The target was a bacterial GNAT family N-acetyltransferase; the sequence used may be a single domain of it. The binder was a minibinder of 71 residues.

Target sequence: MKAQPIHTIRLILIPFTLEITKTLMAGDTSILQQLGLQLTPYWPDQEAIDTFPKIIHNLEKVPEPNGFESYMVVHRHSMTVIGDAGFKGLPNTEGEVDLGYAIITQAQKNGYGLEVAQGLVNWAFQQTNVKAVTARCLLANVASARVLERLGMQQVSSDAELIRWKLPKPVTQATIK

Starting design: MSAAAELMLELIEMQRKSNDPEIAREIRRGIFRLQDRYGKGDPEVQRLMKAFIEAEAKRLDEHGWAWRFNA

The starting design met the target through its second and third helices and its C-terminal loop. On helix 2, the binder's R25 and R28 formed salt bridges with the target's D50, and F32 lay against M25, A26 and I56. On helix 3, I53 covered the target's P53, I56 and H57, while D61 paired with K54. In the loop, W65 rested on T51, R68 formed salt bridges with E47 and D84, and F69 covered a patch around G100, Y101 and R136. Helix 1 made no listed contact.

Neither structures nor outcomes were measured: a structure prediction model supplied both, the outcomes coming from its assessment of the interface. Each step was compared with the incumbent, the best design up to that point.

## Step 1

If the starting design was edited by P21V/F69W/N70Q, it was predicted to bind the target more strongly. In the C-terminal loop, W69 kept the contacts of F69 and added the target's L99, A135 and L148, plus a side-chain hydrogen bond to the backbone of R136. Q70 gave up the contacts of N70 with A102, I103 and Q108, keeping only a backbone hydrogen bond to S144. On helix 2, V21 reached D50, which P21 had not. The wider contact of W69 was the most visible change, but the mutations were not separated. This variant became the incumbent.

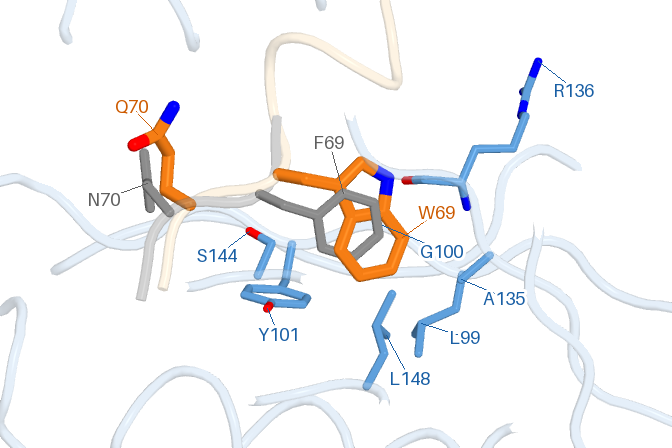
Close-up of F69W and N70Q near the target's L99, G100, Y101, A135, R136, S144 and L148, with the old side chains gray, the new ones orange and the target's residues blue. Only one of the repeated predictions is pictured each time, with dashes for its possible hydrogen bonds; the text follows the consensus of the predictions, so the two can differ.

## Step 2

R28I/E56L/A71E was evaluated next. This binder was predicted to bind far more weakly than the incumbent. On helix 2, R28 had lain against the target's M25 and I49 and hydrogen-bonded Q46; I28 kept only a light touch on M25. On helix 3, L56 stayed on P53 as E56 had. In the loop, E71 exchanged A143 for Q108. The pose shifted, and the binder's F52 and I53 lost P53. Isoleucine cannot hydrogen-bond Q46 through its side chain, but the shift left the cause open. The incumbent stayed.

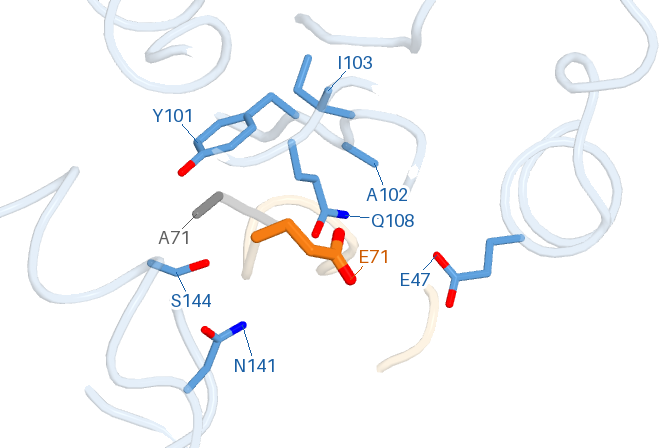
Close-up of A71E, with the target's E47, Y101, A102, I103, Q108, N141 and S144.

## Step 3

The V21A/R29Y/A57K/E62Y variant's engagement with the target likely faded, by a large margin, and the prediction did not settle on a reliable pose. In the incumbent, A57 on helix 3 sat against the target's K54 and H57. On helix 2, V21 met D50 and R29 made slight contact with Q46; E62 on helix 3 had no steady contact. Lysine at 57 would have placed a positive charge near K54, a plausible source of repulsion. The incumbent stayed.

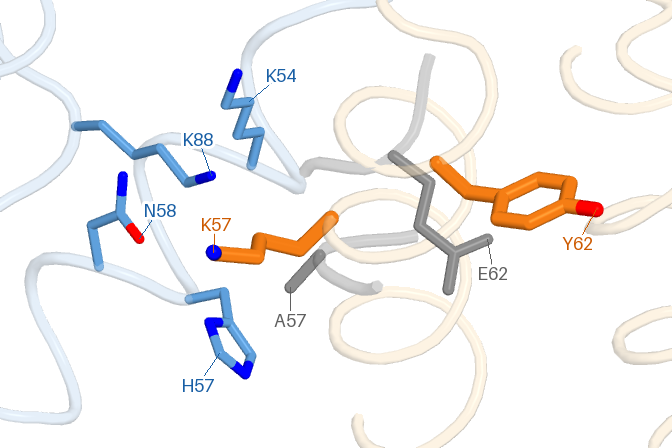
Close-up of A57K and E62Y, with the target's K54, H57, N58 and K88.

## Step 4

Engineered into the incumbent, the V21L/R28Q/E56Q/R68K mutations were predicted to loosen binding to the target greatly. In the loop, R68 had formed salt bridges with the target's D45 and D84, hydrogen-bonded the backbone of E47, and covered E47, T51 and A102; K68 kept only A102. On helix 2, Q28 held M25 but lost I49 and Q46, and L21 met D50 only lightly. Q56 on helix 3 still covered P53. The lost salt bridges may have contributed, though four mutations came together. The incumbent was unchanged.

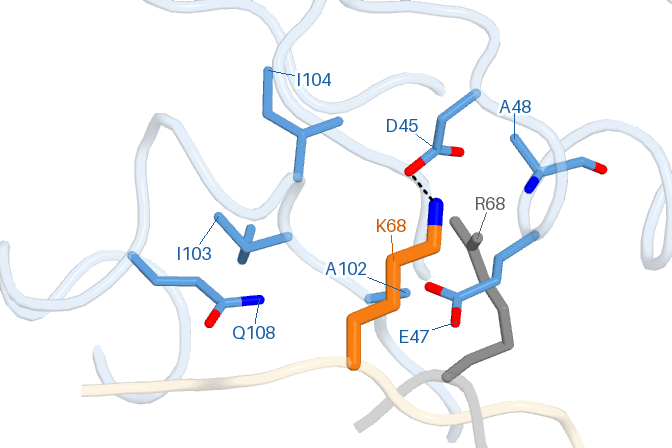
Close-up of R68K, with the old binder laid onto the new pose and the target's D45, E47, A48, A102, I103, I104 and Q108 drawn.

## Step 5

If the incumbent was edited by R25E/D61W/W65Y, it was predicted to bind the target far less strongly, with no dependable pose. R25 on helix 2 had paired with the target's D50 and lain on Q46, D61 on helix 3 had paired with K54, and W65 in the loop had covered K54 and K88. Glutamate at 25 would have faced D50 with like charge, and tryptophan at 61 could not replace the salt bridge to K54; either may have hurt. The mutations were not carried forward.

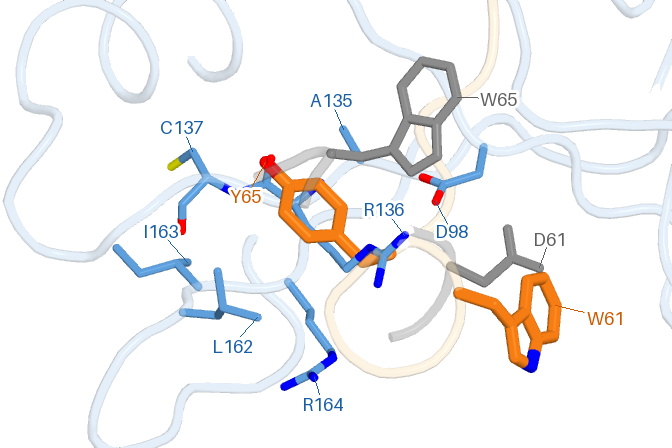
Close-up of W65Y and D61W, with the variant laid onto the earlier design's pose and the target's D98, A135, R136, C137, L162, I163 and R164 drawn.

## Step 6

R25Y/F52L/E56D/W65M was evaluated. This binder was predicted to bind far more weakly than the incumbent, and its placement was again unreliable. The mutations altered the R25 contact with the target's D50 and Q46, the helix 3 residues F52 and E56 that covered P53, and the loop's W65 on K54 and K88. Tyrosine could not supply the positive charge that had faced D50, a likely but unisolated cost. The incumbent stayed.

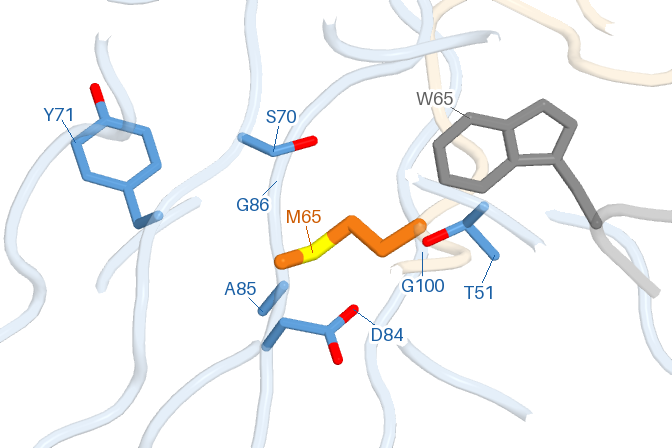
Close-up of W65M, with the variant laid onto the earlier design's pose and the target's T51, S70, Y71, D84, A85, G86 and G100 drawn.

## Step 7

The E6K/F32V/D36N/Q70Y variant's engagement with the target likely remained about steady. Position 6 on helix 1 and position 36 on helix 2 had no steady contact before or after. On helix 2, F32 had covered the target's M25 and A26; the smaller V32 kept A26, while the binder's M49 took up M25 and may have compensated. In the loop, Y70 met N141 in place of Q70's backbone hydrogen bond to S144. The incumbent was retained.

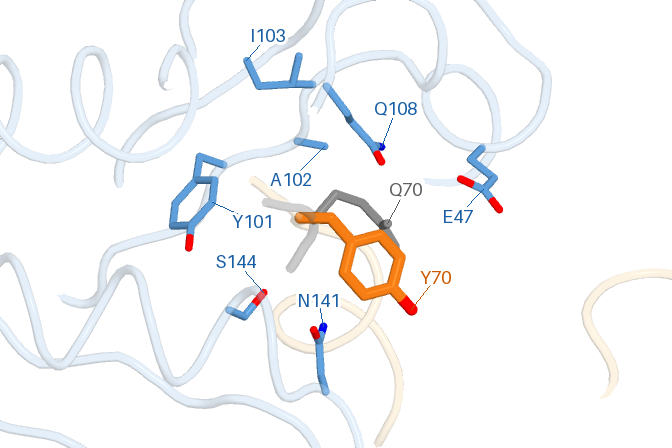
Close-up of Q70Y, with the target's E47, Y101, A102, I103, Q108, N141 and S144.

## Step 8

Engineered into the incumbent, the R25K/F32Y/F52R/I53T mutations were predicted to loosen binding to the target greatly, and no pose could be trusted. On helix 3, F52 had covered the target's P53, and I53 had covered P53, I56 and H57. On helix 2, F32 had met M25 and A26, and R25 had paired with D50. Placing charged and polar side chains at 52 and 53 probably suited that largely nonpolar patch poorly. The incumbent stayed.

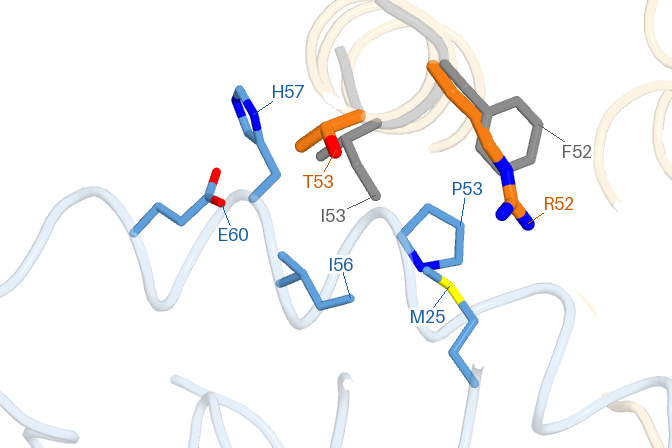
Close-up of I53T and F52R, with the variant laid onto the earlier design's pose and the target's M25, P53, I56, H57 and E60 drawn.

## Step 9

If the incumbent was edited by K17E/F32V/W69Y, it was predicted to bind the target about as strongly. Position 17 on helix 1 touched nothing steadily before or after. On helix 2, V32 kept the target's A26 but not M25, which the binder's M49 covered. In the loop, Y69 held G100, Y101 and a backbone hydrogen bond to N141, but lost the rest of W69's broad contact. The contacts did not fully explain why so little changed. The incumbent was retained.

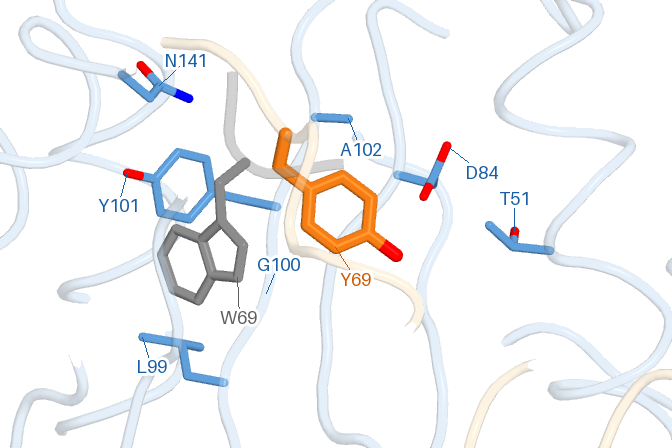
Close-up of W69Y, with the target's T51, D84, L99, G100, Y101, A102 and N141.

## Step 10

R29V/A57V/R68V was evaluated. This binder was predicted to bind far more weakly than the incumbent. In the loop, R68 lost its salt bridges with the target's D45 and D84 and its contacts with E47, T51 and A102; V68 only grazed Y101 and L138. On helix 3, V57 kept K54 and H57, and on helix 2, V29 lost a slight contact with Q46. Uncharged valine could not pair with the acids, a probable contributor. The incumbent stayed.

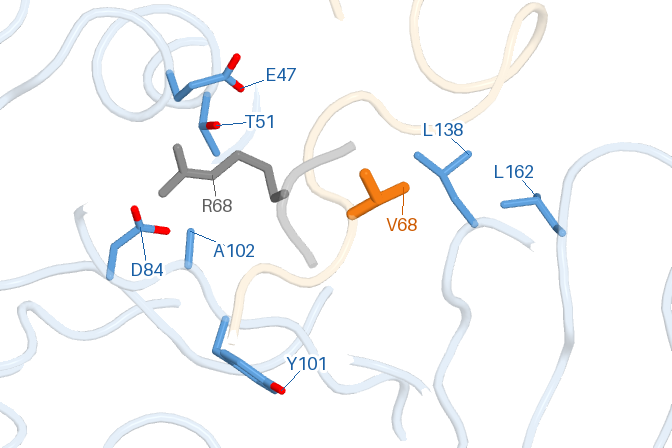
Close-up of R68V, with the target's E47, T51, D84, Y101, A102, L138 and L162.

## Step 11

The Q15A/I27L/G30A/A66G variant's engagement with the target likely intensified. Position 15 on helix 1 and positions 27 and 30 on helix 2 had no steady contact before or after. In the loop, A66 had met the target's L138 and L162, whereas G66 met nothing. The contacts therefore did not explain the gain; alanine favors helices more than glycine does, so G30A may have steadied helix 2. This variant became the incumbent.

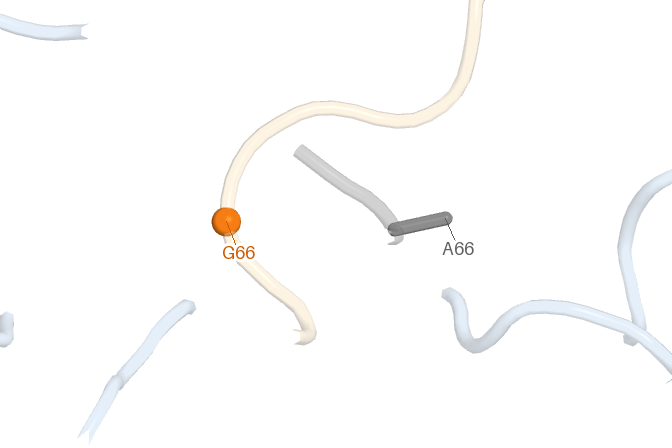
Close-up of A66G, with the old binder laid onto the new pose and no target residue close enough to be drawn.

## Step 12

Engineered into the incumbent, the R25I/W65S/G66I/W67D mutations were predicted to loosen binding to the target greatly. On helix 2, I25 lost the salt bridge with the target's D50 and only brushed D50 and Q46. In the loop, S65 lost W65's contacts with T51, K54 and K88, I66 lightly met K88 and R136, and D67 moved from G100 to R136 and C137. Losing both a charge pair and a large aromatic surface probably hurt. The incumbent stayed.

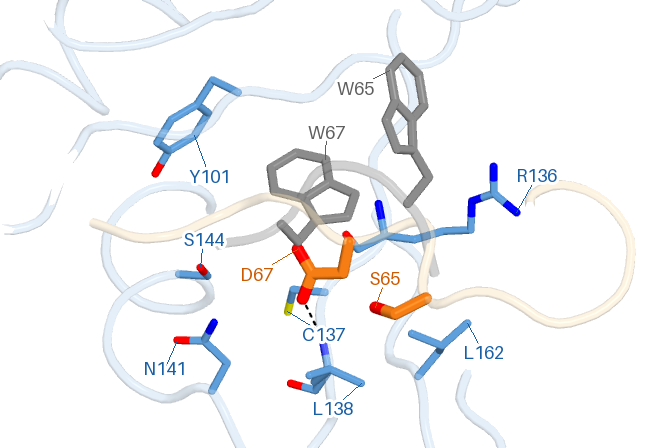
Close-up of W67D and W65S, with the target's Y101, R136, C137, L138, N141, S144 and L162.

## Step 13

If the incumbent was edited by G66N/R68S/W69Q, it was predicted to bind the target about as strongly. All three positions lay in the loop. N66 made no steady contact, as before. S68 gave up R68's salt bridge with the target's D84 and its contacts with E47, A48 and A102 for light touches around Y101. Q69 met A102 and joined Y101 backbone to backbone, losing W69's contacts with G113, A143, S144 and V147. The contacts did not explain the tie. The incumbent was retained.

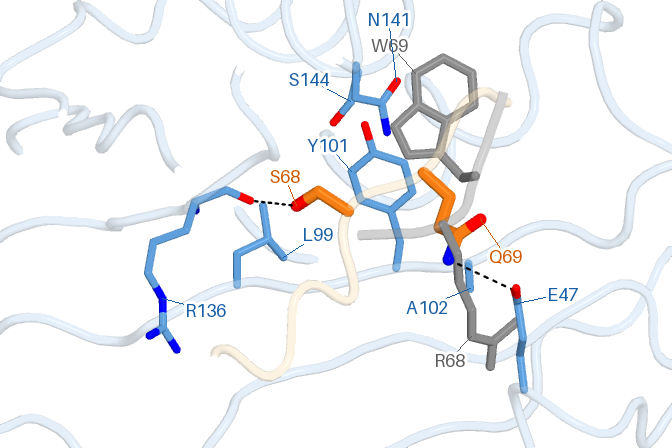
Close-up of W69Q and R68S, with the target's E47, L99, Y101, A102, R136, N141 and S144.

## Step 14

V21W/R25H/L60V/W69F was evaluated. This binder was predicted to bind far more weakly than the incumbent. On helix 2, W21 met the target's D50 more fully, but H25 kept only Q46 and lost the salt bridge with D50. On helix 3, V60 kept K54 but not T51. In the loop, F69 covered a broad patch from L99 to S144. Losing the charge pair at D50 may have outweighed these gains. The incumbent stayed.

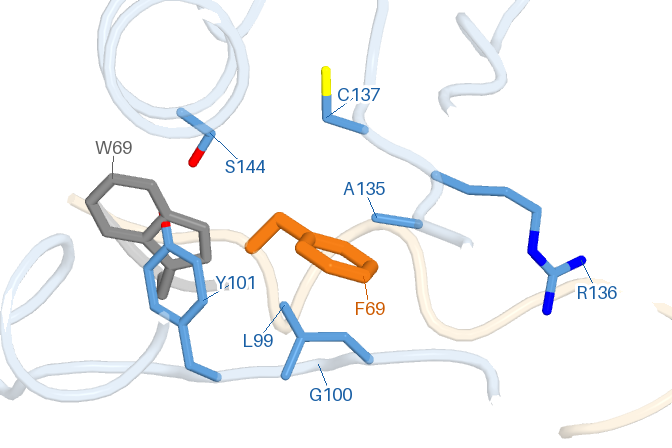
Close-up of W69F, with the old binder laid onto the new pose and the target's L99, G100, Y101, A135, R136, C137 and S144 drawn.

## Step 15

The F32V/Q70Y/A71R variant's engagement with the target likely remained about steady. On helix 2, V32 kept the target's A26 while the binder's M49 covered M25. In the loop, Y70 hydrogen-bonded D98 and R136 and covered R136 and C137, and R71 made a backbone hydrogen bond to N141. The pose shifted, moving W69 from S144 toward D84 and A85. Gains and losses may have offset each other. The incumbent was retained.

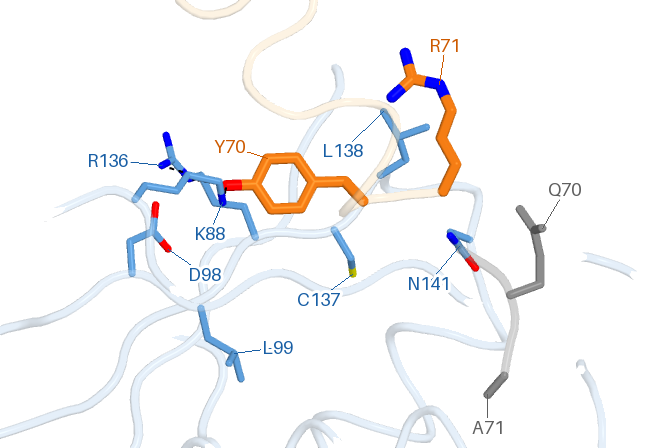
Close-up of Q70Y and A71R, with the old binder laid onto the new pose and the target's K88, D98, L99, R136, C137, L138 and N141 drawn.

## Step 16

Engineered into the incumbent, the F32W/A57F/D61H mutations were predicted to loosen binding to the target plainly. On helix 2, W32 hydrogen-bonded the backbone of the target's M25 and covered A26 and G27. On helix 3, F57 kept K54 and H57, but H61 only skimmed K54, losing D61's salt bridge. The pose shifted, and the binder's F52 lost P53. The missing negative charge opposite K54 was a likely contributor. The incumbent stayed.

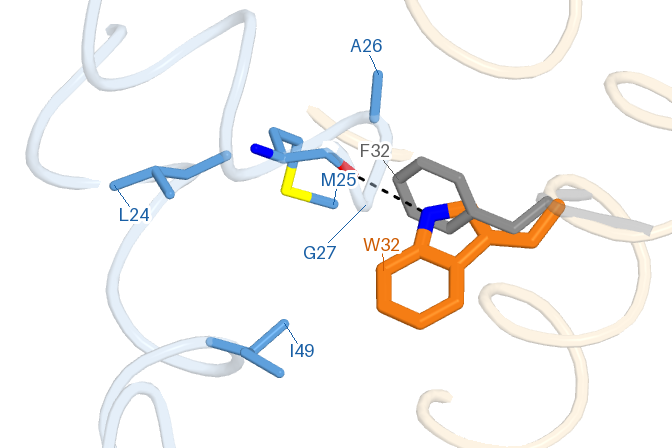
Close-up of F32W, with the old binder laid onto the new pose and the target's L24, M25, A26, G27 and I49 drawn.

## Step 17

If the incumbent was edited by V21Y/R28L/I53Y/A71K, it was predicted to bind the target far less strongly, without a reliable pose. On helix 2, V21 had lightly met the target's D50, and R28 had covered M25 and I49 and hydrogen-bonded Q46. On helix 3, I53 had covered P53, I56 and H57; in the loop, A71 had grazed Q108 and K109. The larger, more polar tyrosine at 53 may have fitted poorly, but nothing isolated it. The incumbent stayed.

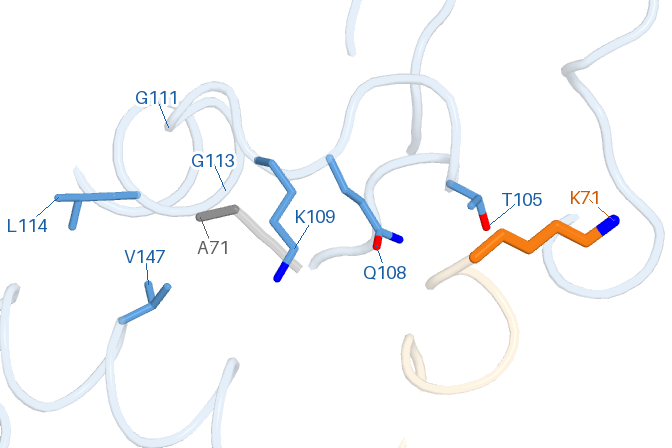
Close-up of A71K, with the variant laid onto the earlier design's pose and the target's T105, Q108, K109, G111, G113, L114 and V147 drawn.

## Step 18

S18E/R28L/R47V/W67G was evaluated. This binder was predicted to bind more strongly than the incumbent. Position 18 on helix 1 and position 47 on helix 3 had no steady contact before or after. On helix 2, L28 kept the target's M25 but lost I49 and the hydrogen bond to Q46. In the loop, G67 gave up W67's contact with G100. The pose shifted, R68 gained a salt bridge with D45, and W69 reached S70. The added salt bridge may have helped, though no mutation was isolated. This variant became the incumbent.

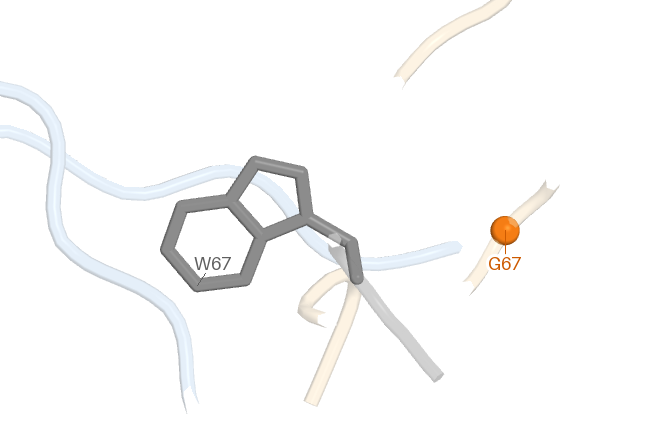
Close-up of W67G, with the old binder laid onto the new pose and no target residue close enough to be drawn.

## Final design and lessons

The variant from step 18 was the best overall, and its predicted binding was far stronger than that of the starting design.

Final design: MSAAAELMLELIEMARKENDVEIARELLRAIFRLQDRYGKGDPEVQVLMKAFIEAEAKRLDEHGWGGRWQA

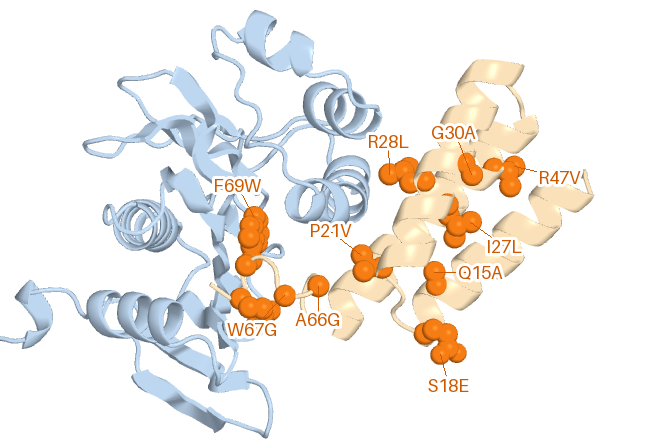
The whole final complex, with the target pale blue, the binder pale orange and the side chains that differ from the start shown as orange spheres.

The predictions favored arginine at binder position 25, opposite the target's D50. Every replacement there, including lysine, came in a far weaker variant, though always alongside other mutations. Aspartate at 61 suited K54; tryptophan and histidine there accompanied losses.

On helix 3, the predictions favored keeping hydrophobic F52 and I53 over the target's P53, I56 and H57, and small A57 beside K54 and H57. Lysine, valine and phenylalanine at 57 all appeared in weaker variants, even where contact was kept. At 32, phenylalanine could give way to valine at little predicted cost, with M49 covering M25.

In the loop, W65 was best left as a large aromatic over T51, K54 and K88. Arginine at 68 matched the acidic D45, E47 and D84; lysine and valine accompanied large losses, yet serine appeared in a tie, so the need was not absolute. Position 69 was also tolerant: tryptophan entered with a gain, while tyrosine and glutamine appeared in ties. Glycine at 66 and 67 entered with gains despite losing contacts, so more contact did not always mean stronger predicted binding.

Position 28 remained unsettled, since leucine appeared in both a far weaker variant and the best one. Overall, the predictions favored a positive charge facing D50, a negative charge facing K54 and hydrophobic cover over P53, and advised against like charges or polar replacements at those places.